# Mutations at the interface between a nanobody and an MGMT family protein

A helical aspartate, close to a loop rich in valine and leucine, marked the binding site on the target, an MGMT family protein from a Kofleriaceae bacterium. The binder was a nanobody (VHH). All structures and outcomes here came from computational prediction, and none from an assay.

Target sequence: MAKTAIAKRDQAPPPRVEVITVAEPGAPVGRRLIASPLAVERIIRAVPEGRVVTTSALCAALARDHRADYTCPSTTATFLDIVAEAAEEDRAAGRGPVAPYWRVVRDDGALLDTLPGGVTAQARALDREGVVVLRLGATPRVTEVDHFAWSPPPAARRPARQHRR

Starting nanobody: QVQLVESGGGLVQAGGSLRLSCAASGRTSSIYIMAWFRQAPGKEREFVAAVYRSGNTAYADSVKGRFTISRDNAKNTVFLQMNSLKPEDTAVYYCAASTEEFILTGDDDGVYWGQGTQVTVSS

Computed backbone of the complex, before any changes:
């Protein structure tokens, strides 16, 4: 039986930090976080309606909250895809509110074509929240991304329940 | 299709104000976004402001706080109130309407353009 996205999210290994002692492409020396879909989802659920979080800010908040120096953007994107698919499984089952994954954009405001329903669905979801999306070139993007960008605050203390799931 | 007629351009002293209007006609029920662009001599056309069917608005950084876009929902008319005008605002201002959820620059079939109205801001 193929795993649901909810199962992939919930059964993923917990976040851990690796120490990189020899630099490799995409893996500088330092403490690298291997996050999880649940860690990504927790931050996404905190993004306020009408705001967005950039992929760099998401990665920075993940690393900071786990006392690491960085986390891999491509791995974070894979976890985001799992969170987004799990949110759509929740929506189809009538469960809500779902994780607001449409609030994640690239650093220049570009929309993410890998999310459910593609860039058109994301643009509609953002427009409903007053976040203005415009396509002036090849890729739709949030206009004035700095205006809508939200910086996740430092986690003062993590609730123990979030890690037991 | 959709036709757009701009009005309200002219000559104004720096610090002054102008109000541009753009009336859409034709298949206006399909219009999702109405917008203003401008083009100064020797420069590429640049985005100024947009208003969506939802009521959301967007502005270029260079005009934010000075320009206000608004839409008459009943008439498919968009207005651009331009205050605190500067010589660098001198340009031909173009109205655009998109029947797509996004405005696509250039020659896309779903984007319609007016002929433009000149705004000249003297020092």
């Amino acid at each position: 039986m193929a795993k649901t996205a909810i199962a992939k999210r919930d059964q993923a290994p917990p976040p851990r930090v690796e120490v990189i002692t020899v630099a490799e492409p995409g893996a500088p020396v330092g403490r690298r976080l291997i996050a999880s879909p649940l860690a990504v989802e927790r931050i996404i659920r905190a993004v306020p309606e009408g705001r967005v979080v950039t992929t760099s800010a998401l990665c920075a908040a993940l690393a900071r909250d786990h006392r690491a120096d960085y986390t891999c953007p491509s791995t974070t994107a894979t976890f985001l895809d799992i969170v987004a698919e799990a949110a759509e499984e929740d929506r189809a089952a009538g469960r809500g509110p779902v994780a607001p994954y449409w609030r994640v954009v690239r650093d220049d405001g570009a929309l993410l074509d890998t999310l459910p329903g593609g860039v058109t669905a994301q643009a509609r979801a953002l427009d409903r929240e007053g976040v203005v999306v415009l396509r002036l070139g090849a890729t739709p993007r949030v206009t004035e991304v700095d205006h809508f960008a939200w910086s996740p605050p430092p986690a003062a203390r993590r609730p123990a329940r979030q890690h037991r799931r | 299709q959709v036709q757009l007629v701009e009005s309200g351009g002219g000559l104004v002293q720096a610090g002054g104000s102008l109000r541009l209007s753009c009336a859409a006609s034709g298949r206006t029920s399909s219009i999702y976004i109405m917008a203003w662009f401008r083009q100064a001599p020797g420069k590429e056309r640049e985005f100024v402001a947009a208003v969506y069917r939802s009521g959301n608005t967007a502005y270029a950084d260079s005009v934010k706080g000075r320009f206000t876009i608004s839409r008459d929902n009943a008439k498919n008319t968009v207005f651009l109130q331009m205050n605190s005008l500067k010589p660098e605002d001198t340009a031909v201002y173009y109205c655009a309407a998109s029947t797509e959820e996004f405005i696509l620059t250039g020659d896309d079939d779903g984007v319609y353009w007016g002929q433009g109205t000149q705004v000249t801001v003297s020092s």

Each step made one mutation in the parent sequence, meaning the best design up to that point, and was judged against it. Residues are numbered sequentially along each chain, not by an antibody scheme.

In the starting model, the binder's framework residues F37 and F47 lay against target L136, and F47 also reached L134. CDR2 covered target V132 and made hydrogen bonds to the aspartate, D127, and to E144. CDR3 spanned the target's helix at A123 and R124 and its loop at V133 and R135.

## CDR3 beside the target's arginines

Step 1, I to L at position 103, was predicted to be damaging. The binder's I103 had only grazed target R135, yet the leucine variant could not be placed reliably on the target. So slight a contact did not explain the loss, and isoleucine was kept.

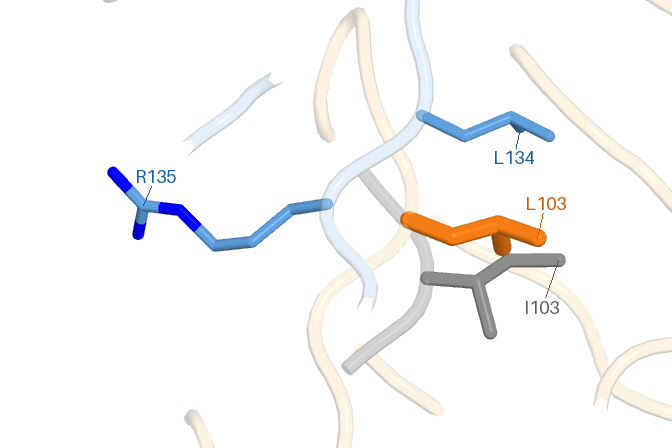
I to L at binder position 103 near target L134 and R135, with the old side chain in gray, the new one in orange and target residues in blue. Each close-up shows one of several predicted models, with close polar atoms joined by dashes; the description keeps to bonds found in a majority of the models.

Step 2, E to W at position 101, was expected to give a weaker binder. E101 had rested against target R124 and formed a salt bridge with it, whereas the variant had no dependable binding position. Exchanging a complementary charge for a bulky neutral ring was the likely cost, and the parent sequence stood.

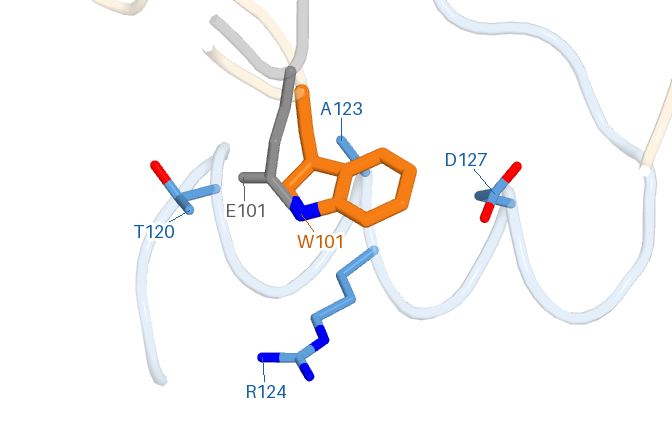
E to W at binder position 101, with target T120, A123, R124 and D127.

## CDR2 near target E144 and D127

In step 3, Y to R at position 59 was predicted to be advantageous, and it entered the parent sequence. Both residues used their backbone to hydrogen-bond to target E144, so the contacts did not account for the gain. A positive charge near that glutamate may have helped, but no salt bridge appeared at this stage.

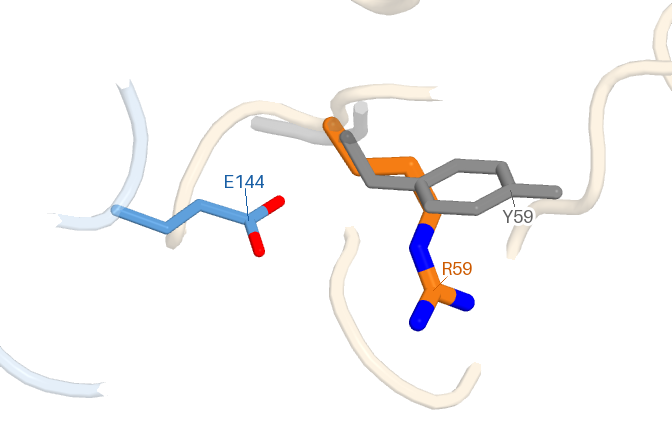
Y to R at binder position 59, with target E144.

Step 4, N to Y at position 56, was predicted to be severely damaging and was discarded. N56 had hydrogen-bonded to both the side chain and the backbone of target D127 while sitting against G130. No trustworthy complex emerged with tyrosine, whose long ring probably could not reproduce the close polar fit of a small amide.

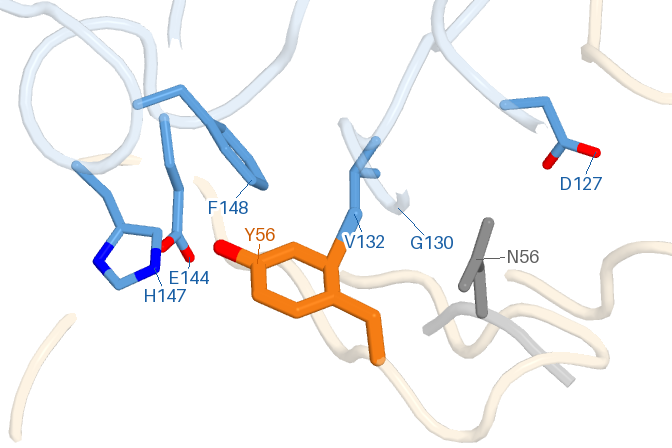
N to Y at binder position 56, with target residues including D127, G130, V132 and F148.

## Along the target helix and adjoining loop

With F to L at position 102, step 5 was expected to yield a much weaker binder. In the parent sequence, F102 of CDR3 lay across target A123, R124 and D127, and its backbone hydrogen-bonded to that of R135. The variant's placement was uncertain. Leucine preserved hydrophobicity, so the shape or reach of the ring may have mattered, and phenylalanine stayed.

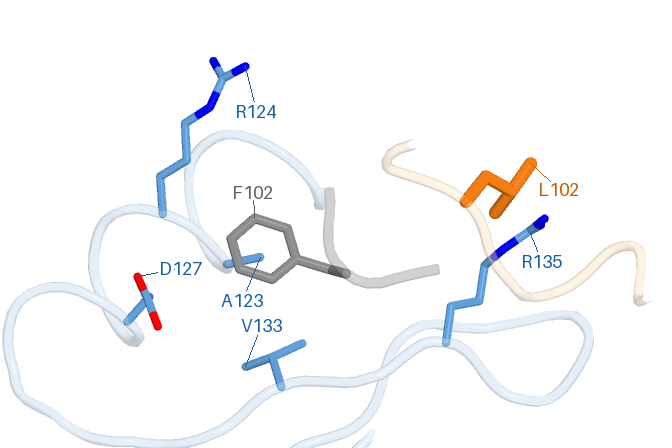
F to L at binder position 102, overlaid on the earlier design's pose, with target A123, R124, D127, V133 and R135.

Step 6, N to L at position 56, was predicted to be highly damaging. Leucine is close to asparagine in size, but its side chain cannot form the hydrogen bonds that N56 made to target D127, and the variant found no settled position. Together with the tyrosine result, this suggested that the polar amide was important, and N56 was retained.

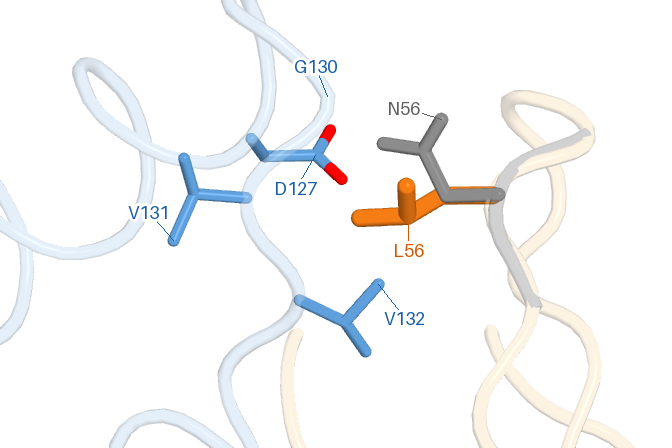
N to L at binder position 56, overlaid on the earlier design's pose, with target D127, G130, V131 and V132.

In step 7, L to I at position 104 was expected to make a far weaker binder. L104 of CDR3 had nestled against target L134 and L136, with a main-chain hydrogen bond to the backbone of R135 between them. The isomer could not be docked with confidence and was dropped. Moving the branch point next to the backbone may have disturbed both the packing and that bond.

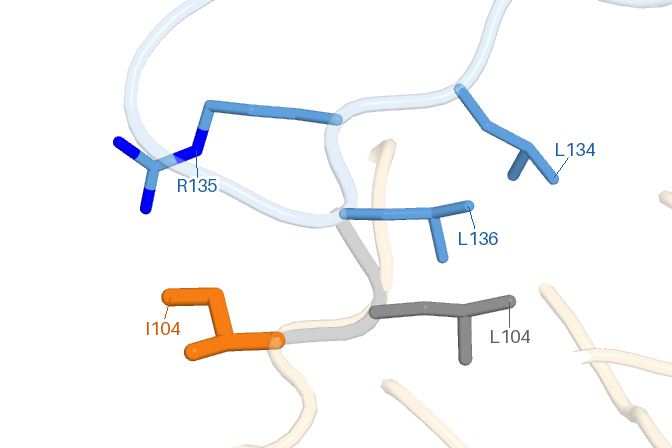
L to I at binder position 104, overlaid on the earlier design's pose, with target L134, R135 and L136.

Step 8, F to Y at position 102, was predicted to be strongly damaging and was not kept. It added only a hydroxyl to the ring that had lain on target A123, R124 and D127, but the binding geometry became unreliable. The hydroxyl plausibly lacked either room or a hydrogen-bonding partner against the helix.

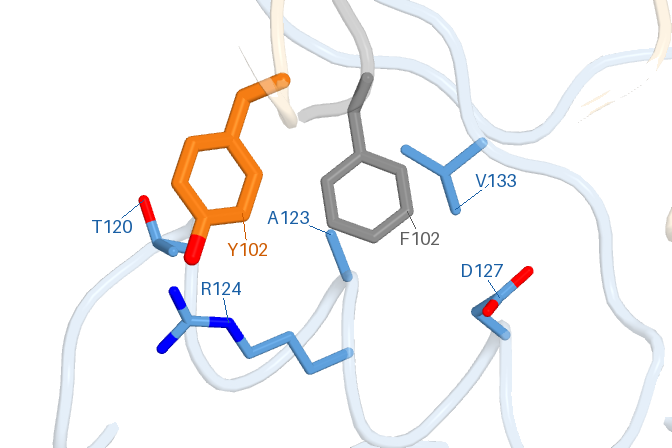
F to Y at binder position 102, overlaid on the earlier design's pose, with target T120, A123, R124, D127 and V133.

The mutation in step 9, L to F at position 104, was predicted to be very damaging. No credible arrangement replaced the packing of L104 against target L134 and L136. Since both an isomer and a larger aromatic residue fared badly, this patch appeared to select for the shape of leucine, which remained in place.

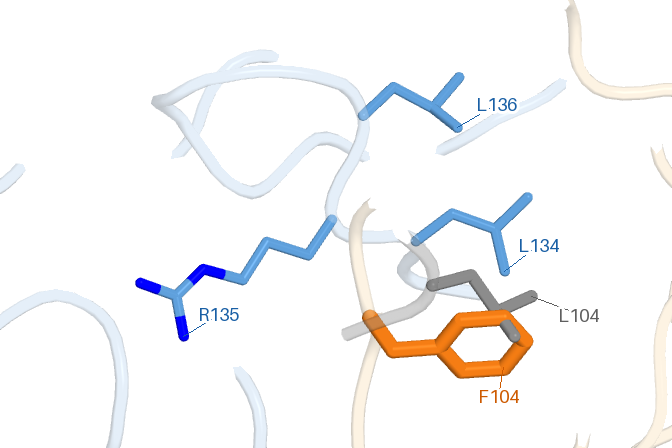
L to F at binder position 104, with target L134, R135 and L136.

Step 10 introduced T to Y at position 105 and was expected to produce a much weaker binder. T105 had only brushed target R135, L136 and G137, so there was little direct contact to lose. The variant had no well-defined placement, perhaps because a large ring crowded the target loop. The parent sequence still carried only the arginine from step 3.

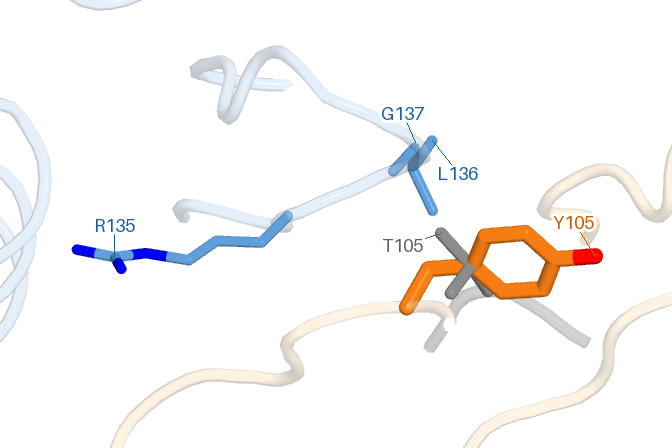
T to Y at binder position 105, with target R135, L136 and G137.

## Contacts around target V132 and V133

In step 11, Y to N at position 52 was predicted to be highly advantageous, and it was carried forward. Y52 of CDR2 had covered target V132 and L134 and hydrogen-bonded to the backbone of V133 and L134. The shorter N52 still touched V132 but bonded to the backbone of target G130.

The surrounding interface shifted as well. The binder's A50 met target L134, its F47 reached target T143, and its N56 bonded to the target backbone at G130, while S54 and N56 gave up their hydrogen bonds to target D127. Removing the ring apparently let CDR2 settle differently against the loop, where glycine leaves the main chain accessible to small amides.

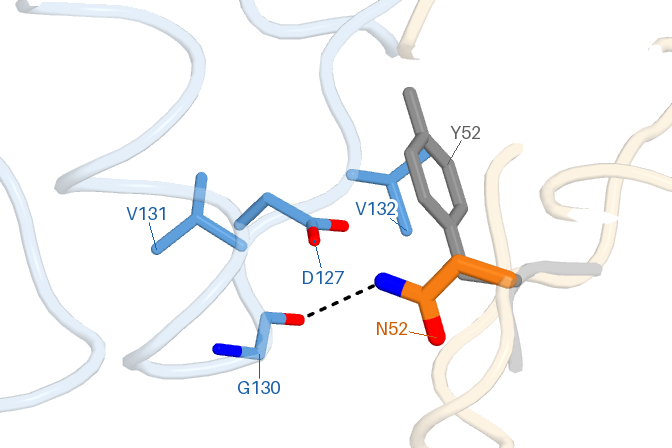
Y to N at binder position 52, with the old binder overlaid on the new pose beside target D127, G130, V131 and V132.

Step 12, F to I at position 102, was predicted to be tolerated, with no clear change, so the parent sequence kept phenylalanine. F102 by then contacted target A123 and V133 and shared a backbone hydrogen bond with R135. I102 lacked that bond but touched target A123, L134, R135 and P140, and the binder's E101 gained contact with target D127.

The new packing may have offset what was lost. An aromatic ring was thus dispensable in this background. Because leucine had been tried before position 52 changed, the contrast between the two isomers could not be assigned to shape alone.

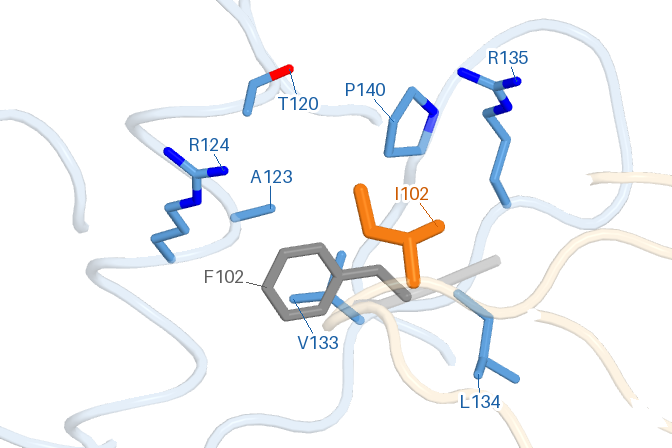
F to I at binder position 102, with target residues including A123, V133, L134, R135 and P140.

## Side chains facing target E144 and the helix

Step 13, R to L at position 59, was expected to give a stronger binder, and the variant became the parent sequence. R59 had by this point acquired a salt bridge with target E144. Leucine gave that up but preserved the hydrogen bond from its own backbone to E144. The neighbouring A58 moved its contacts from target V132 and T143 to E144, and the binder's F47 also left T143.

Positive charge was evidently unnecessary at position 59. Tyrosine, arginine and leucine all made the backbone bond, so the side chain may have acted mainly on how this stretch of CDR2 sat.

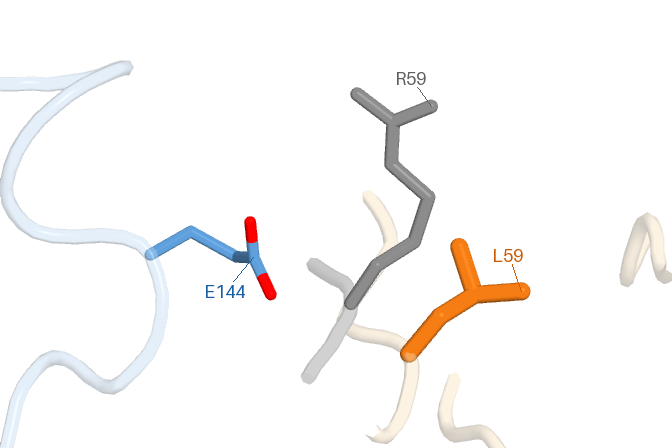
R to L at binder position 59, with target E144.

In step 14, F to E at position 102 was predicted to be severely damaging and was rejected. F102 had leaned on target A123, and the glutamate variant gave no convincing complex. A carboxylate is costly to remove from water and probably suited neither that nonpolar contact nor the nearby acidic D127 of the target.

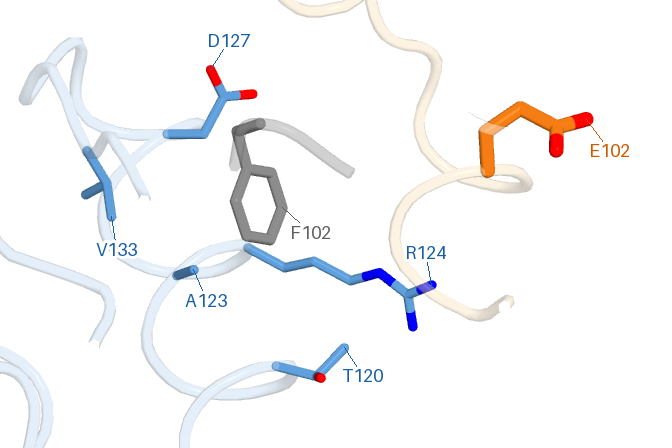
F to E at binder position 102, overlaid on the earlier design's pose, with target T120, A123, R124, D127 and V133.

For step 15, R to D at position 53, a far weaker binder was expected. R53 of CDR2 had formed a salt bridge with target D127, whereas D53 held no consistent contact. The binder's N52 and N56 both lost their bonds to the target backbone at G130, and N56 left target F148.

A new hydrogen bond from N52 to target D127 and renewed contact between A58 and target V132 did not compensate. Reversing the charge probably turned attraction into repulsion and displaced the neighbouring residues. Arginine was retained.

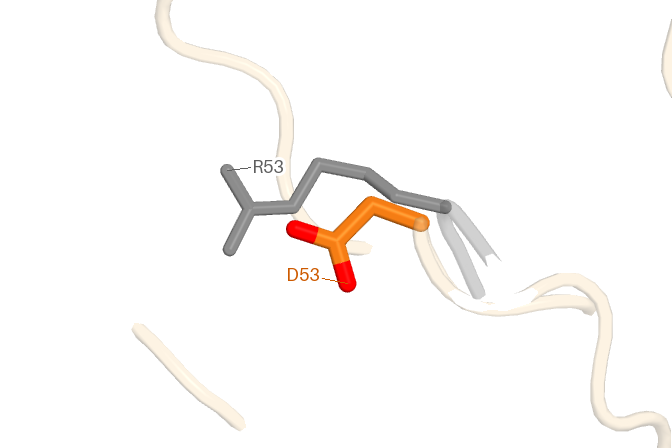
R to D at binder position 53, with the old binder overlaid on the new pose and no target residues drawn.

## CDR3 and CDR1 at the interface margins

Step 16, T to I at position 105, was predicted to be tolerated but brought no clear gain and was not adopted. T105 had made only glancing contact with target R135, while I105 lay against L136 and formed a main-chain hydrogen bond with the R135 backbone. Isoleucine shares threonine's branching at the beta carbon, which may explain why it fitted where tyrosine, in an earlier parent sequence, had not.

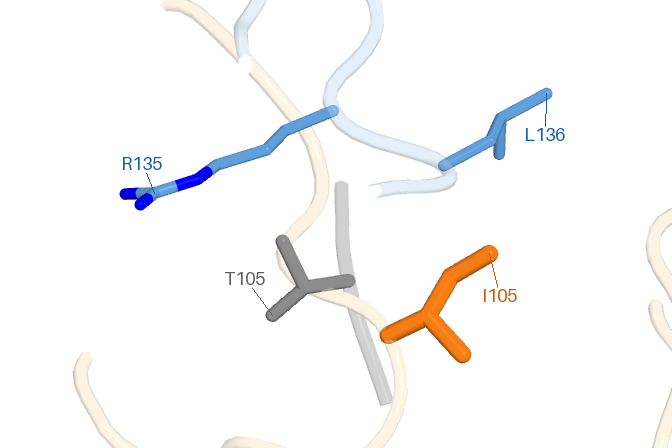
T to I at binder position 105, with target R135 and L136.

In step 17, Y to H at position 32 was expected to leave binding about the same, and tyrosine stayed. Y32 of CDR1 had scarcely reached target D127. H32 hydrogen-bonded to it, but the adjacent I33 lost contact with target L134, so a polar gain may have been cancelled by a nonpolar loss.

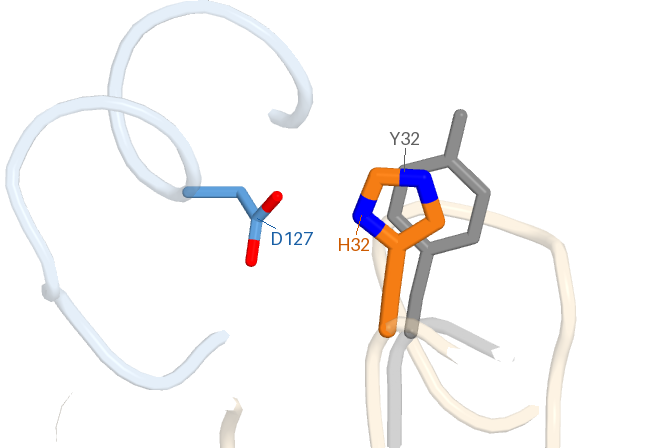
Y to H at binder position 32, with target D127.

## The interface as a whole

The best design came from step 13 and was expected to be a much stronger binder than the starting nanobody. It carried Y to N at position 52 and Y to L at position 59, the latter reached by way of arginine, and its interface was modelled with confidence.

Final nanobody: QVQLVESGGGLVQAGGSLRLSCAASGRTSSIYIMAWFRQAPGKEREFVAAVNRSGNTALADSVKGRFTISRDNAKNTVFLQMNSLKPEDTAVYYCAASTEEFILTGDDDGVYWGQGTQVTVSS

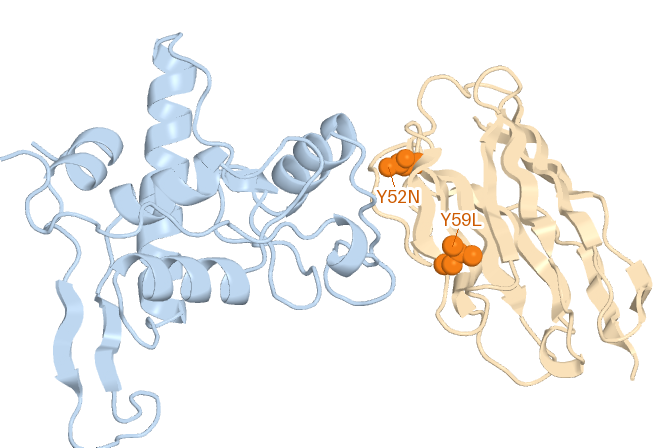
The final complex, with the target in pale blue, the binder in pale orange and the side chains that differ from the start as orange spheres.

The predictions favored a binder that combined nonpolar cover for target L134 and L136 with compact polar groups at G130. In the final model, binder I33, F37, F47 and A50 supplied the cover and K64 paired with target E144, although none of these was varied. In CDR2, the preferred residues were asparagines at 52 and 56 to meet the G130 backbone, arginine at 53 opposite target D127, and leucine at 59 with its backbone bonded to E144.

In CDR3, the predictions favored phenylalanine or isoleucine at 102 against target A123, and threonine or isoleucine at 105. Earlier steps also supported keeping the binder's E101, I103 and especially L104, though these were not among the final model's main contacts. The choices to avoid were acidic residues at 53 or 102, tryptophan at 101, tyrosine at 52, 56, 102 or 105, leucine at 56, 102 or 103, and even conservative hydrophobic replacements at 104.